# A minibinder against an alanyl tRNA synthetase-related protein

The target is an alanyl tRNA synthetase-related protein from Gammaproteobacteria.

Target sequence: MERAFWNTPYLSSLDARVLSIEGRDVVISPTIFFAESGGQESDQGRINRIDVSQATVADDRIIYRLAEEPDFAVGDLVSVEIDWPRRYALMRLHFAAEIVLELFYKKFPALEKIGAHISQSKARIDFALMGNISQYFPEILQDVEQLVAADLPIESRFTDAERLRRCWYIEGFSEVPCGGTHLRTTGEVGRIRLKRNNIGAHKERVEIYLVD

Starting binder sequence: FNDENLSPEEAKAVFMELAEEAFERTGDEAKYLRAVQDYDRIETFGNGSLDNYASVLEFVEERMQ

Predicted starting complex, target first:
Amino acid sequence: MERAFWNTPYLSSLDARVLSIEGRDVVISPTIFFAESGGQESDQGRINRIDVSQATVADDRIIYRLAEEPDFAVGDLVSVEIDWPRRYALMRLHFAAEIVLELFYKKFPALEKIGAHISQSKARIDFALMGNISQYFPEILQDVEQLVAADLPIESRFTDAERLRRCWYIEGFSEVPCGGTHLRTTGEVGRIRLKRNNIGAHKERVEIYLVD
Amino acid sequence: FNDENLSPEEAKAVFMELAEEAFERTGDEAKYLRAVQDYDRIETFGNGSLDNYASVLEFVEERMQ
């Protein structure tokens, strides 16, 4: 199975070959349709104009459950389409979260991340921390603004092609293991704002929003 | 046999054990903390994930030497 969303994350449609069908469950290749992974929500879209109701990673495959029985067969060429505004918001919020997390780690190497999630409307990172994490927000936001203003290239590459391990790399900033759908440049993150939520004793949530 | 598939929970337990052993051996806290940060960011995605003992060991060795 070829995962085109890694090398061509800005592609919102392509033609794919049907590899298997079991009822409403299909496997295709190549695919641009991201299944929920690493806290990033799945794409929304269609295969051969049939809505995908669920996308699930299973071993080395992604299984797409269709909203209705397929009108195609194994070996057919089918169209794959994703909701691009949703995908792009997920890409921006995912990378905003990556930058924010890396900046927190640079300041506090022993800080423990206990959760993360990236939706179309916001990202969140949960930390195990005594005290109020919002005291650090002005400094973090200033550093994010500098990275966004610098508009640096983001290199996305395999670190182990046999094991499908990937990273993002930004010269002069960091190299970080991550298999998501990455932006081309730091400038595309745009402006963000941070919001604190206390979610329990010693649990501090950072919510990240795009500001357009 | 180190090619047995691990659950995400099992893989994390193996990672923590190997990383802590390497930290005890080397005393290098900065590398240990970075290895933990990097592990926490790894996405598991079919054959590309850290889903067997050999891949977790190699991951630790690459970072902890």

All structures and binding outcomes here are computed predictions, and none has been measured.

## The binder's loop and third helix

The first variant pairs G48V, in the binder's loop, with E62K, in helix 3. Gly48 only grazes the target's Arg163 and Leu164, and Glu62 has no consistent partner. For this variant, the predicted affinity holds about steady, so the starting sequence remains the working design. Val48 rests against the target's Leu164 and Lys62 brushes its Thr159, while the binder's Phe45 and Ser55 gain hydrogen bonds. These additions bring no clear benefit.

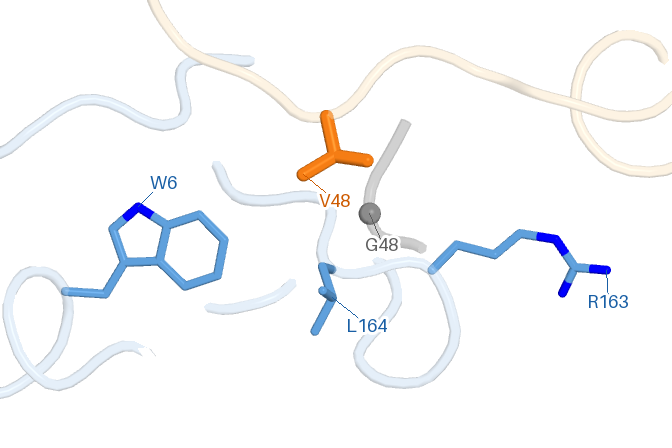
G48V near the target's Trp6, Arg163 and Leu164, with the old binder laid onto the new pose, the old side chain gray, the new one orange and target residues blue. These views use one predicted model apiece and draw its polar contacts as dashes; the description keeps to bonds found in a majority of the models.

Next come Q37V in helix 2 and S55D in helix 3. Gln37 lies against the target's Tyr105 and hydrogen-bonds to the backbone of its Pro109, while Ser55 touches its Arg163. Relative to the working design, the pair makes a far poorer predicted binder. The variant cannot be placed reliably on the target. Valine's inability to form Gln37's side-chain hydrogen bond may contribute, but the two mutations cannot be separated.

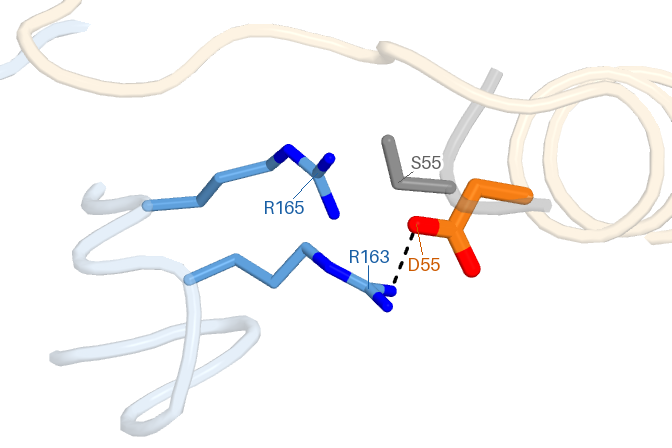
S55D beside the target's Arg163 and Arg165.

## The second helix and its flanking contacts

D40S changes a helix 2 aspartate that forms a salt bridge with the target's Lys113. Should the binder carry D40S, its affinity is expected to rise, and this variant becomes the working design. Ser40 hydrogen-bonds to Lys113 through both its side chain and its backbone, and the backbone of the binder's Ser49 gains a hydrogen bond to the target's Arg165. A small hydroxyl group may let the lysine settle against the helix better than a carboxylate does.

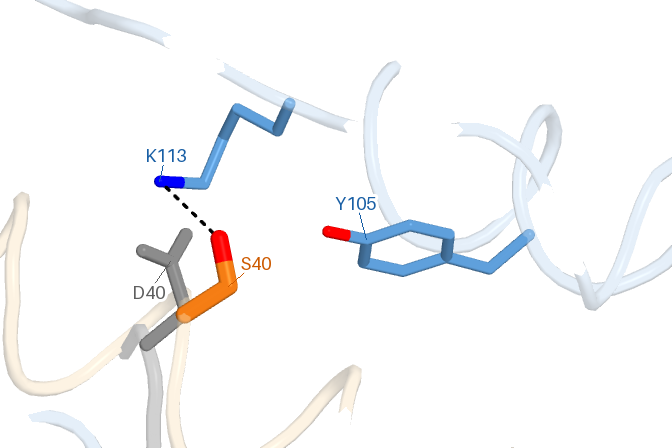
D40S with the target's Tyr105 and Lys113.

R41L and I42R alter neighbors on helix 2. Arg41 forms salt bridges with the target's Glu98 and Glu102 and lies along its Leu101, Tyr105 and Val176, while Ile42 meets its Pro177. With these mutations, the modelled interaction is severely undermined. No dependable binding arrangement emerges. Leucine offers Glu98 no polar partner, and arginine brings a bulky charge to a nonpolar contact, so either could be responsible.

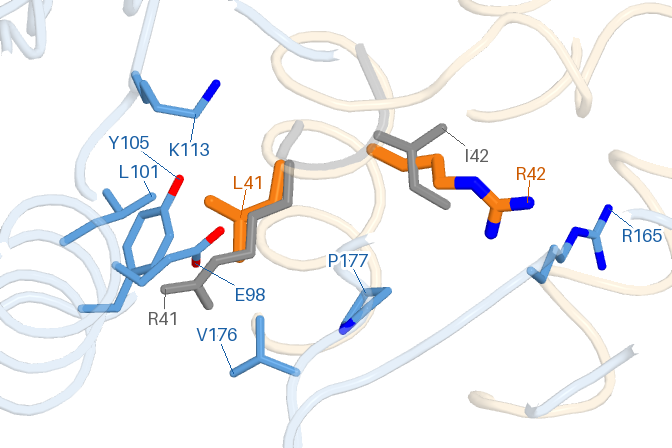
R41L and I42R, laid onto the earlier design's pose, among the target's Glu98, Leu101, Tyr105, Val176 and Pro177.

On helix 3, E58Q neutralizes a glutamate that forms a salt bridge with the target's Arg163 but also sits near its negatively charged Asp160. The computed affinity is essentially unchanged, and Glu58 stays. Gln58 hydrogen-bonds to Arg163, while the binder's Ile42 loses touch with the target's Pro177. Giving up an attraction and relieving a repulsion may roughly cancel.

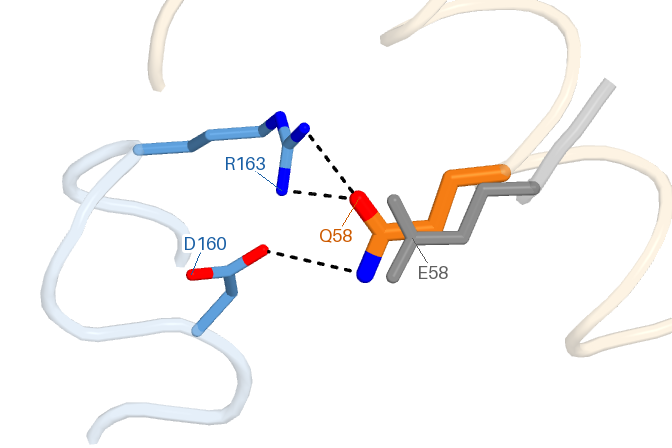
E58Q with the target's Asp160 and Arg163.

R34Q replaces a helix 2 arginine that makes a salt bridge with the target's Glu102 and a hydrogen bond to the backbone of its Glu175. Compared with the working design, this is predicted to be a much poorer binder. Gln34 finds no lasting contact with the target. Shorter and uncharged, glutamine probably cannot span these partners as arginine does.

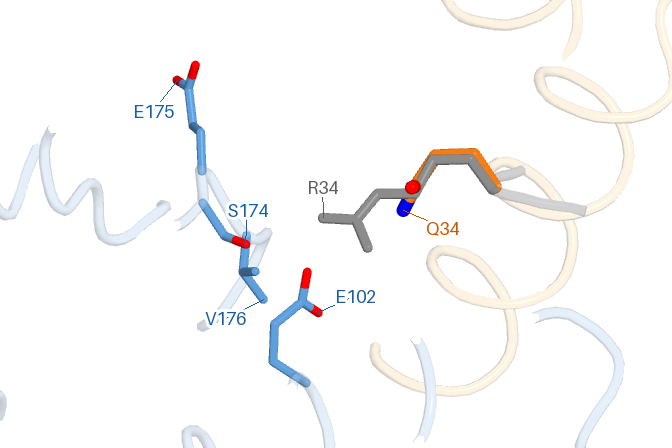
R34Q near the target's Glu102, Ser174, Glu175 and Val176.

Q37H comes together with R63K in helix 3. Gln37 contacts the target's Tyr105 and the backbone of its Pro109, whereas Arg63 only skims its Pro177. If the binder carries both, its affinity is expected to fall. His37 keeps the tyrosine contact but loses the hydrogen bond, and Lys63 has no regular partner. The missing bond is a plausible cause, although neither mutation is tested alone.

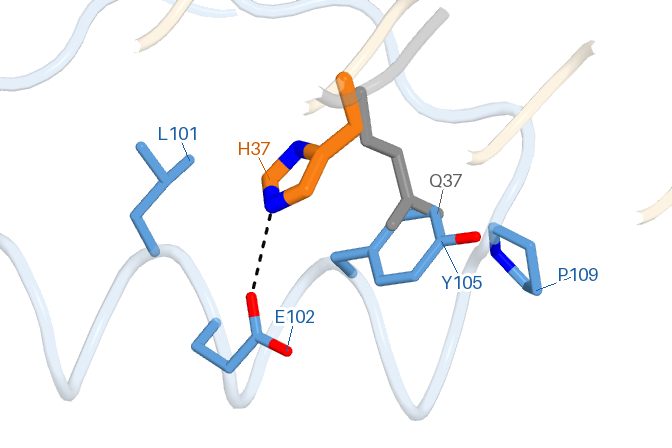
Q37H with the target's Leu101, Glu102, Tyr105 and Pro109.

R41W and F45T lie a turn apart on helix 2. Arg41 pairs with the target's Glu98 and Glu102, and Phe45 nestles against its Glu98, Ala116 and Ile118. Together, the mutations greatly weaken the predicted interaction, and the working design still carries only D40S. The complex is too uncertain for its contacts to be read. Tryptophan may be too bulky, threonine may leave the phenyl ring's space empty, or both.

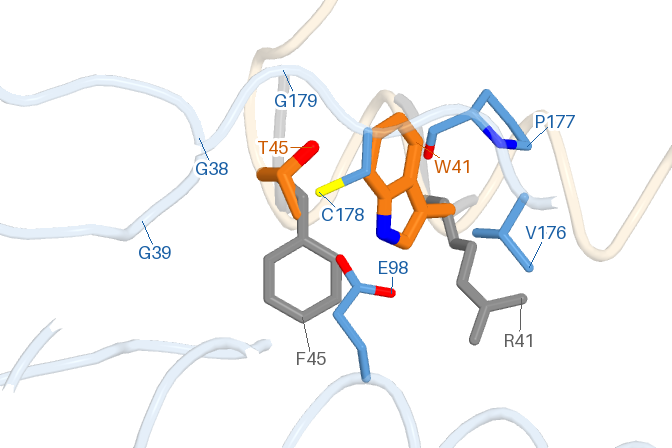
R41W and F45T, laid onto the earlier design's pose, near the target's Gly39, Glu98, Val176, Pro177 and Cys178.

Another helix 2 variant combines D38E with R41H. Asp38 rests on the target's Pro177, and Arg41 has the salt bridges and nonpolar contacts already described. For this variant, the predicted affinity improves, and both mutations join the working design.

Glu38 keeps the proline contact, while His41 hydrogen-bonds to the target's Glu98 and fits against its Val176 and Cys178. The binder's Ser40 adds a hydrogen bond to the backbone of the target's Lys113, and the binder's Asn47 reaches Pro177. The salt bridges at position 41 thus appear dispensable when a compact polar ring engages Glu98, though the gain belongs to the pair of mutations.

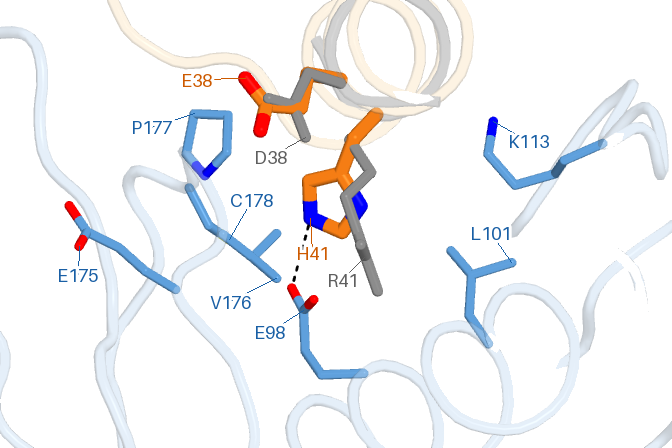
R41H and D38E among the target's Glu98, Val176, Pro177 and Cys178.

## The loop and the end of the second helix

S40E and G48Y enlarge two small binder residues. Ser40 hydrogen-bonds to the side chain and backbone of the target's Lys113, and Gly48 lightly touches its Arg163, Leu164 and Arg165. Should the binder carry these mutations, its modelled affinity drops.

Glu40 holds Lys113 only through its own backbone and brings a negative charge close to the target's Glu112. Tyr48 leans on Arg165, the binder's Asn47 shifts its contacts toward the target's Ser37, and the binder's Thr44 leaves the target's Ala116. As with aspartate, an acid seems to suit position 40 less well than serine, but the tyrosine may share the blame.

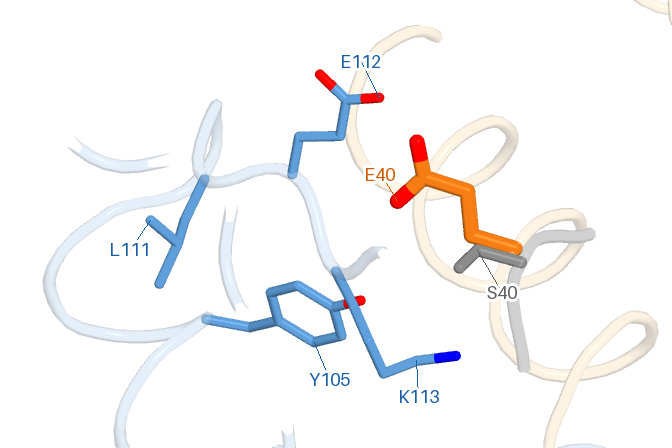
S40E beside the target's Tyr105, Leu111, Glu112 and Lys113.

In the loop, S49E replaces a serine that has only glancing contact with the target's Arg163 and Arg165. Due to S49E, the predicted interaction is reinforced, and the mutation is carried forward. Glu49 lies against Arg165. The binder's Phe45 gains contacts with the target's Gly39 and Cys178 and a backbone-to-backbone hydrogen bond with its Gly179, while the binder's Asn47 lets go of the target's Arg165 and Arg166. An acid plausibly suits this arginine-rich patch, although Glu49 shows no salt bridge, and better seating of Phe45 may also help.

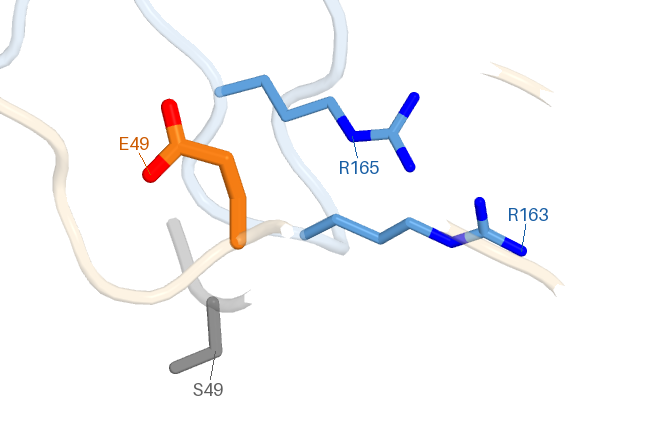
S49E with the target's Arg163 and Arg165.

N47Y changes a loop asparagine that now touches the target's Trp6 and hydrogen-bonds to the backbone of its Leu164. Relative to the working design, N47Y makes a far weaker predicted binder. Tyr47 hydrogen-bonds to the target's Arg3 and spreads over its Trp6, Ser37, Val57 and Gly179. However, the Leu164 bond is gone, the binder's Phe45 loses the target's Gly39 and Cys178, and the binder's Glu49 loses Arg165. The large ring seems to make its own contacts at its neighbors' expense.

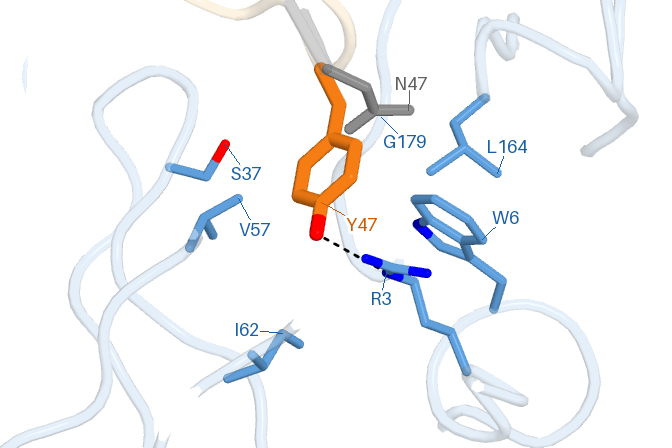
N47Y among the target's Arg3, Trp6, Ser37, Val57, Leu164 and Gly179.

## The pocket around the binder's Phe45

F45V shrinks a side chain that sits among the target's Gly39, His94, Ala116, Ile118 and Cys178, at a residue whose backbone bonds to that of the target's Gly179. For the F45V variant, the computed affinity declines sharply. The binder no longer has a well-defined position on the target. Valine is hydrophobic too, but probably too short to fill the pocket.

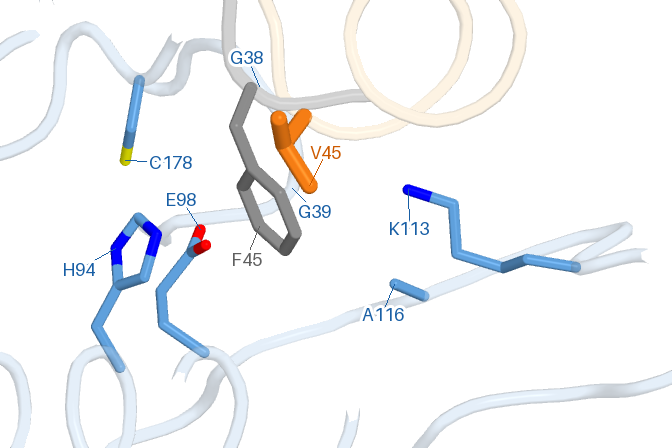
F45V with the target's Gly39, His94, Glu98, Ala116 and Cys178.

F45Q puts a flexible, polar side chain in place of the same pocket-filling ring. The result is predicted to bind much more poorly than the working design. There is no trustworthy complex to inspect, but greater reach than valine's is apparently not enough, which suggests a need for a broad nonpolar surface.

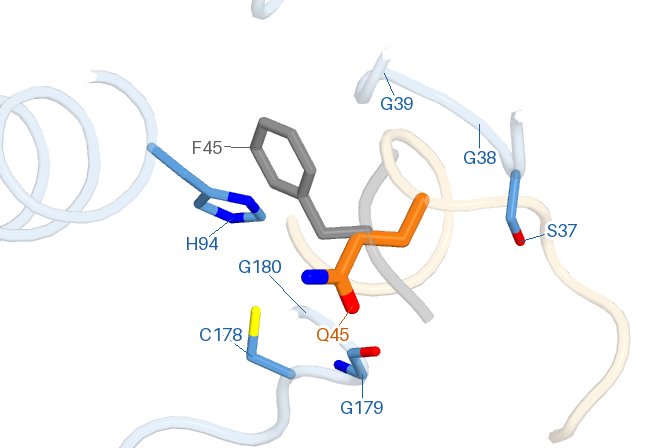
F45Q, laid onto the earlier design's pose, near the target's Gly39, His94, Cys178 and Gly179.

F45D is paired with E58V. Phe45 occupies its pocket, and Glu58 by now forms salt bridges with the target's Arg163 and Arg165. With both mutations, affinity is expected to fall steeply. Again the binder's placement is unresolved. Burying a carboxylate is probably costly, and losing the ring is damaging enough in the single variants that the effect of E58V cannot be judged.

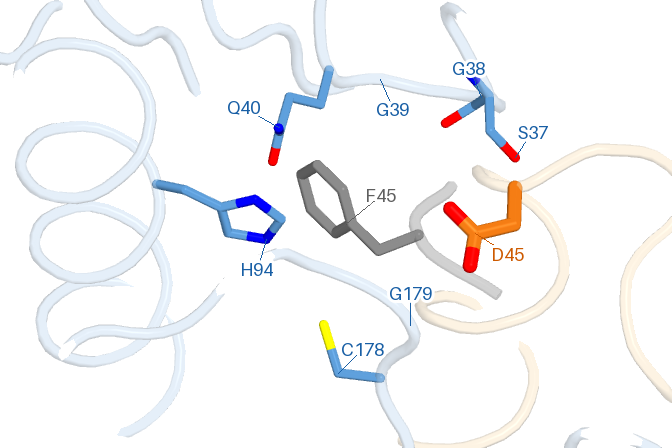
F45D, laid onto the earlier design's pose, near the target's Gly39, Gln40, His94 and Cys178.

## The target's Arg163 and Arg165

S55Y replaces a helix 3 serine that, in the working design, just brushes the target's Arg165. Due to S55Y, the modelled interaction is weakened, so serine stays. Tyr55 lies against the target's Arg163, and the contacts do not explain the decline.

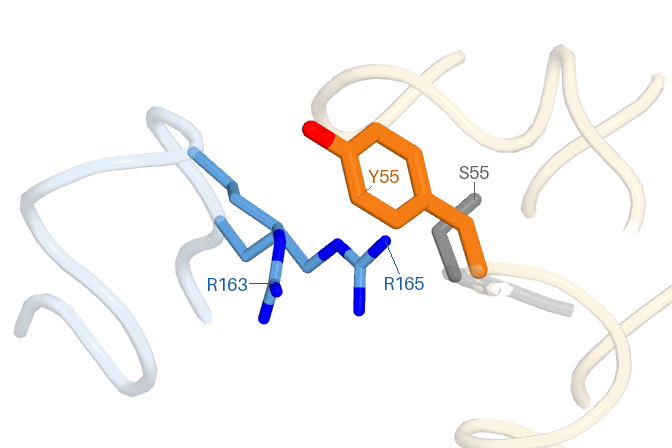
S55Y beside the target's Arg163 and Arg165.

E49Y exchanges the loop glutamate that rests against the target's Arg165 for an aromatic residue. For this variant, the predicted affinity declines, and Glu49 is kept. Tyr49 hydrogen-bonds to Arg165 through its own backbone, but the binder's Phe45 loses the target's Gly39 and Cys178, and the binder's Asn47 loses its bond to the target's Leu164. Both the lost charge and a disturbance of the nearby pocket contacts could contribute.

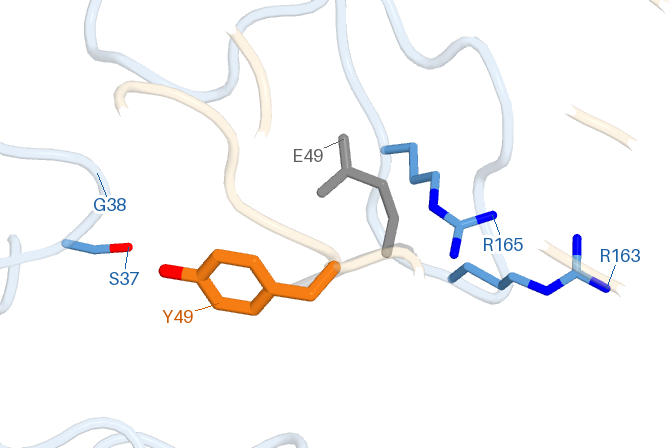
E49Y with the target's Ser37, Gly38, Arg163 and Arg165.

## The whole interface

The best design of the series carries D38E, D40S, R41H and S49E. It is predicted to bind far better than the starting sequence, with a confidently modelled interface.

Final binder sequence: FNDENLSPEEAKAVFMELAEEAFERTGDEAKYLRAVQEYSHIETFGNGELDNYASVLEFVEERMQ

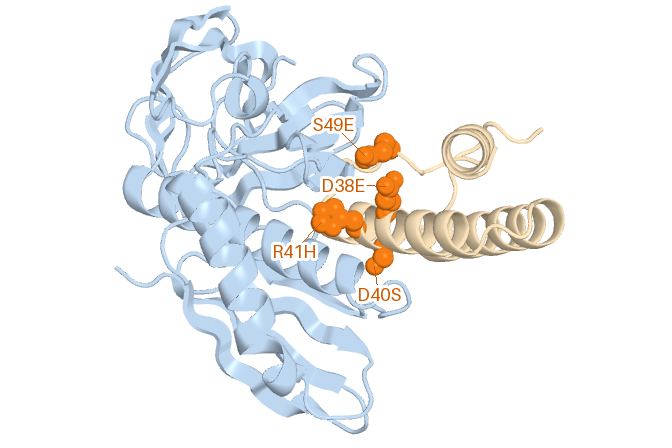
The final complex, with the target pale blue, the binder pale orange and the side chains that differ from the start as orange spheres.

The predictions favor an interface carried by the binder's second helix. Its clearest requirements are phenylalanine at position 45, filling the pocket by the target's His94, Ala116 and Ile118, and arginine at 34, reaching the target's Glu102 and Glu175. Position 40 does better with a small, neutral hydrogen-bonding residue than with an acid, even opposite the target's Lys113. On the weaker evidence of paired mutations, the predictions also favor glutamine at 37, and histidine at 41 together with glutamate at 38.

In the binder's loop, they favor asparagine at 47, bonded to the target's backbone, and glutamate at 49, beside the target's Arg165. On helix 3, position 58 accepts glutamate or glutamine. The changes to avoid are small or polar replacements for Phe45, a shorter neutral residue at 34, and tyrosine at 47, 49 or 55. New loop contacts appear to be a poor trade when they loosen the fit of Phe45 in its pocket.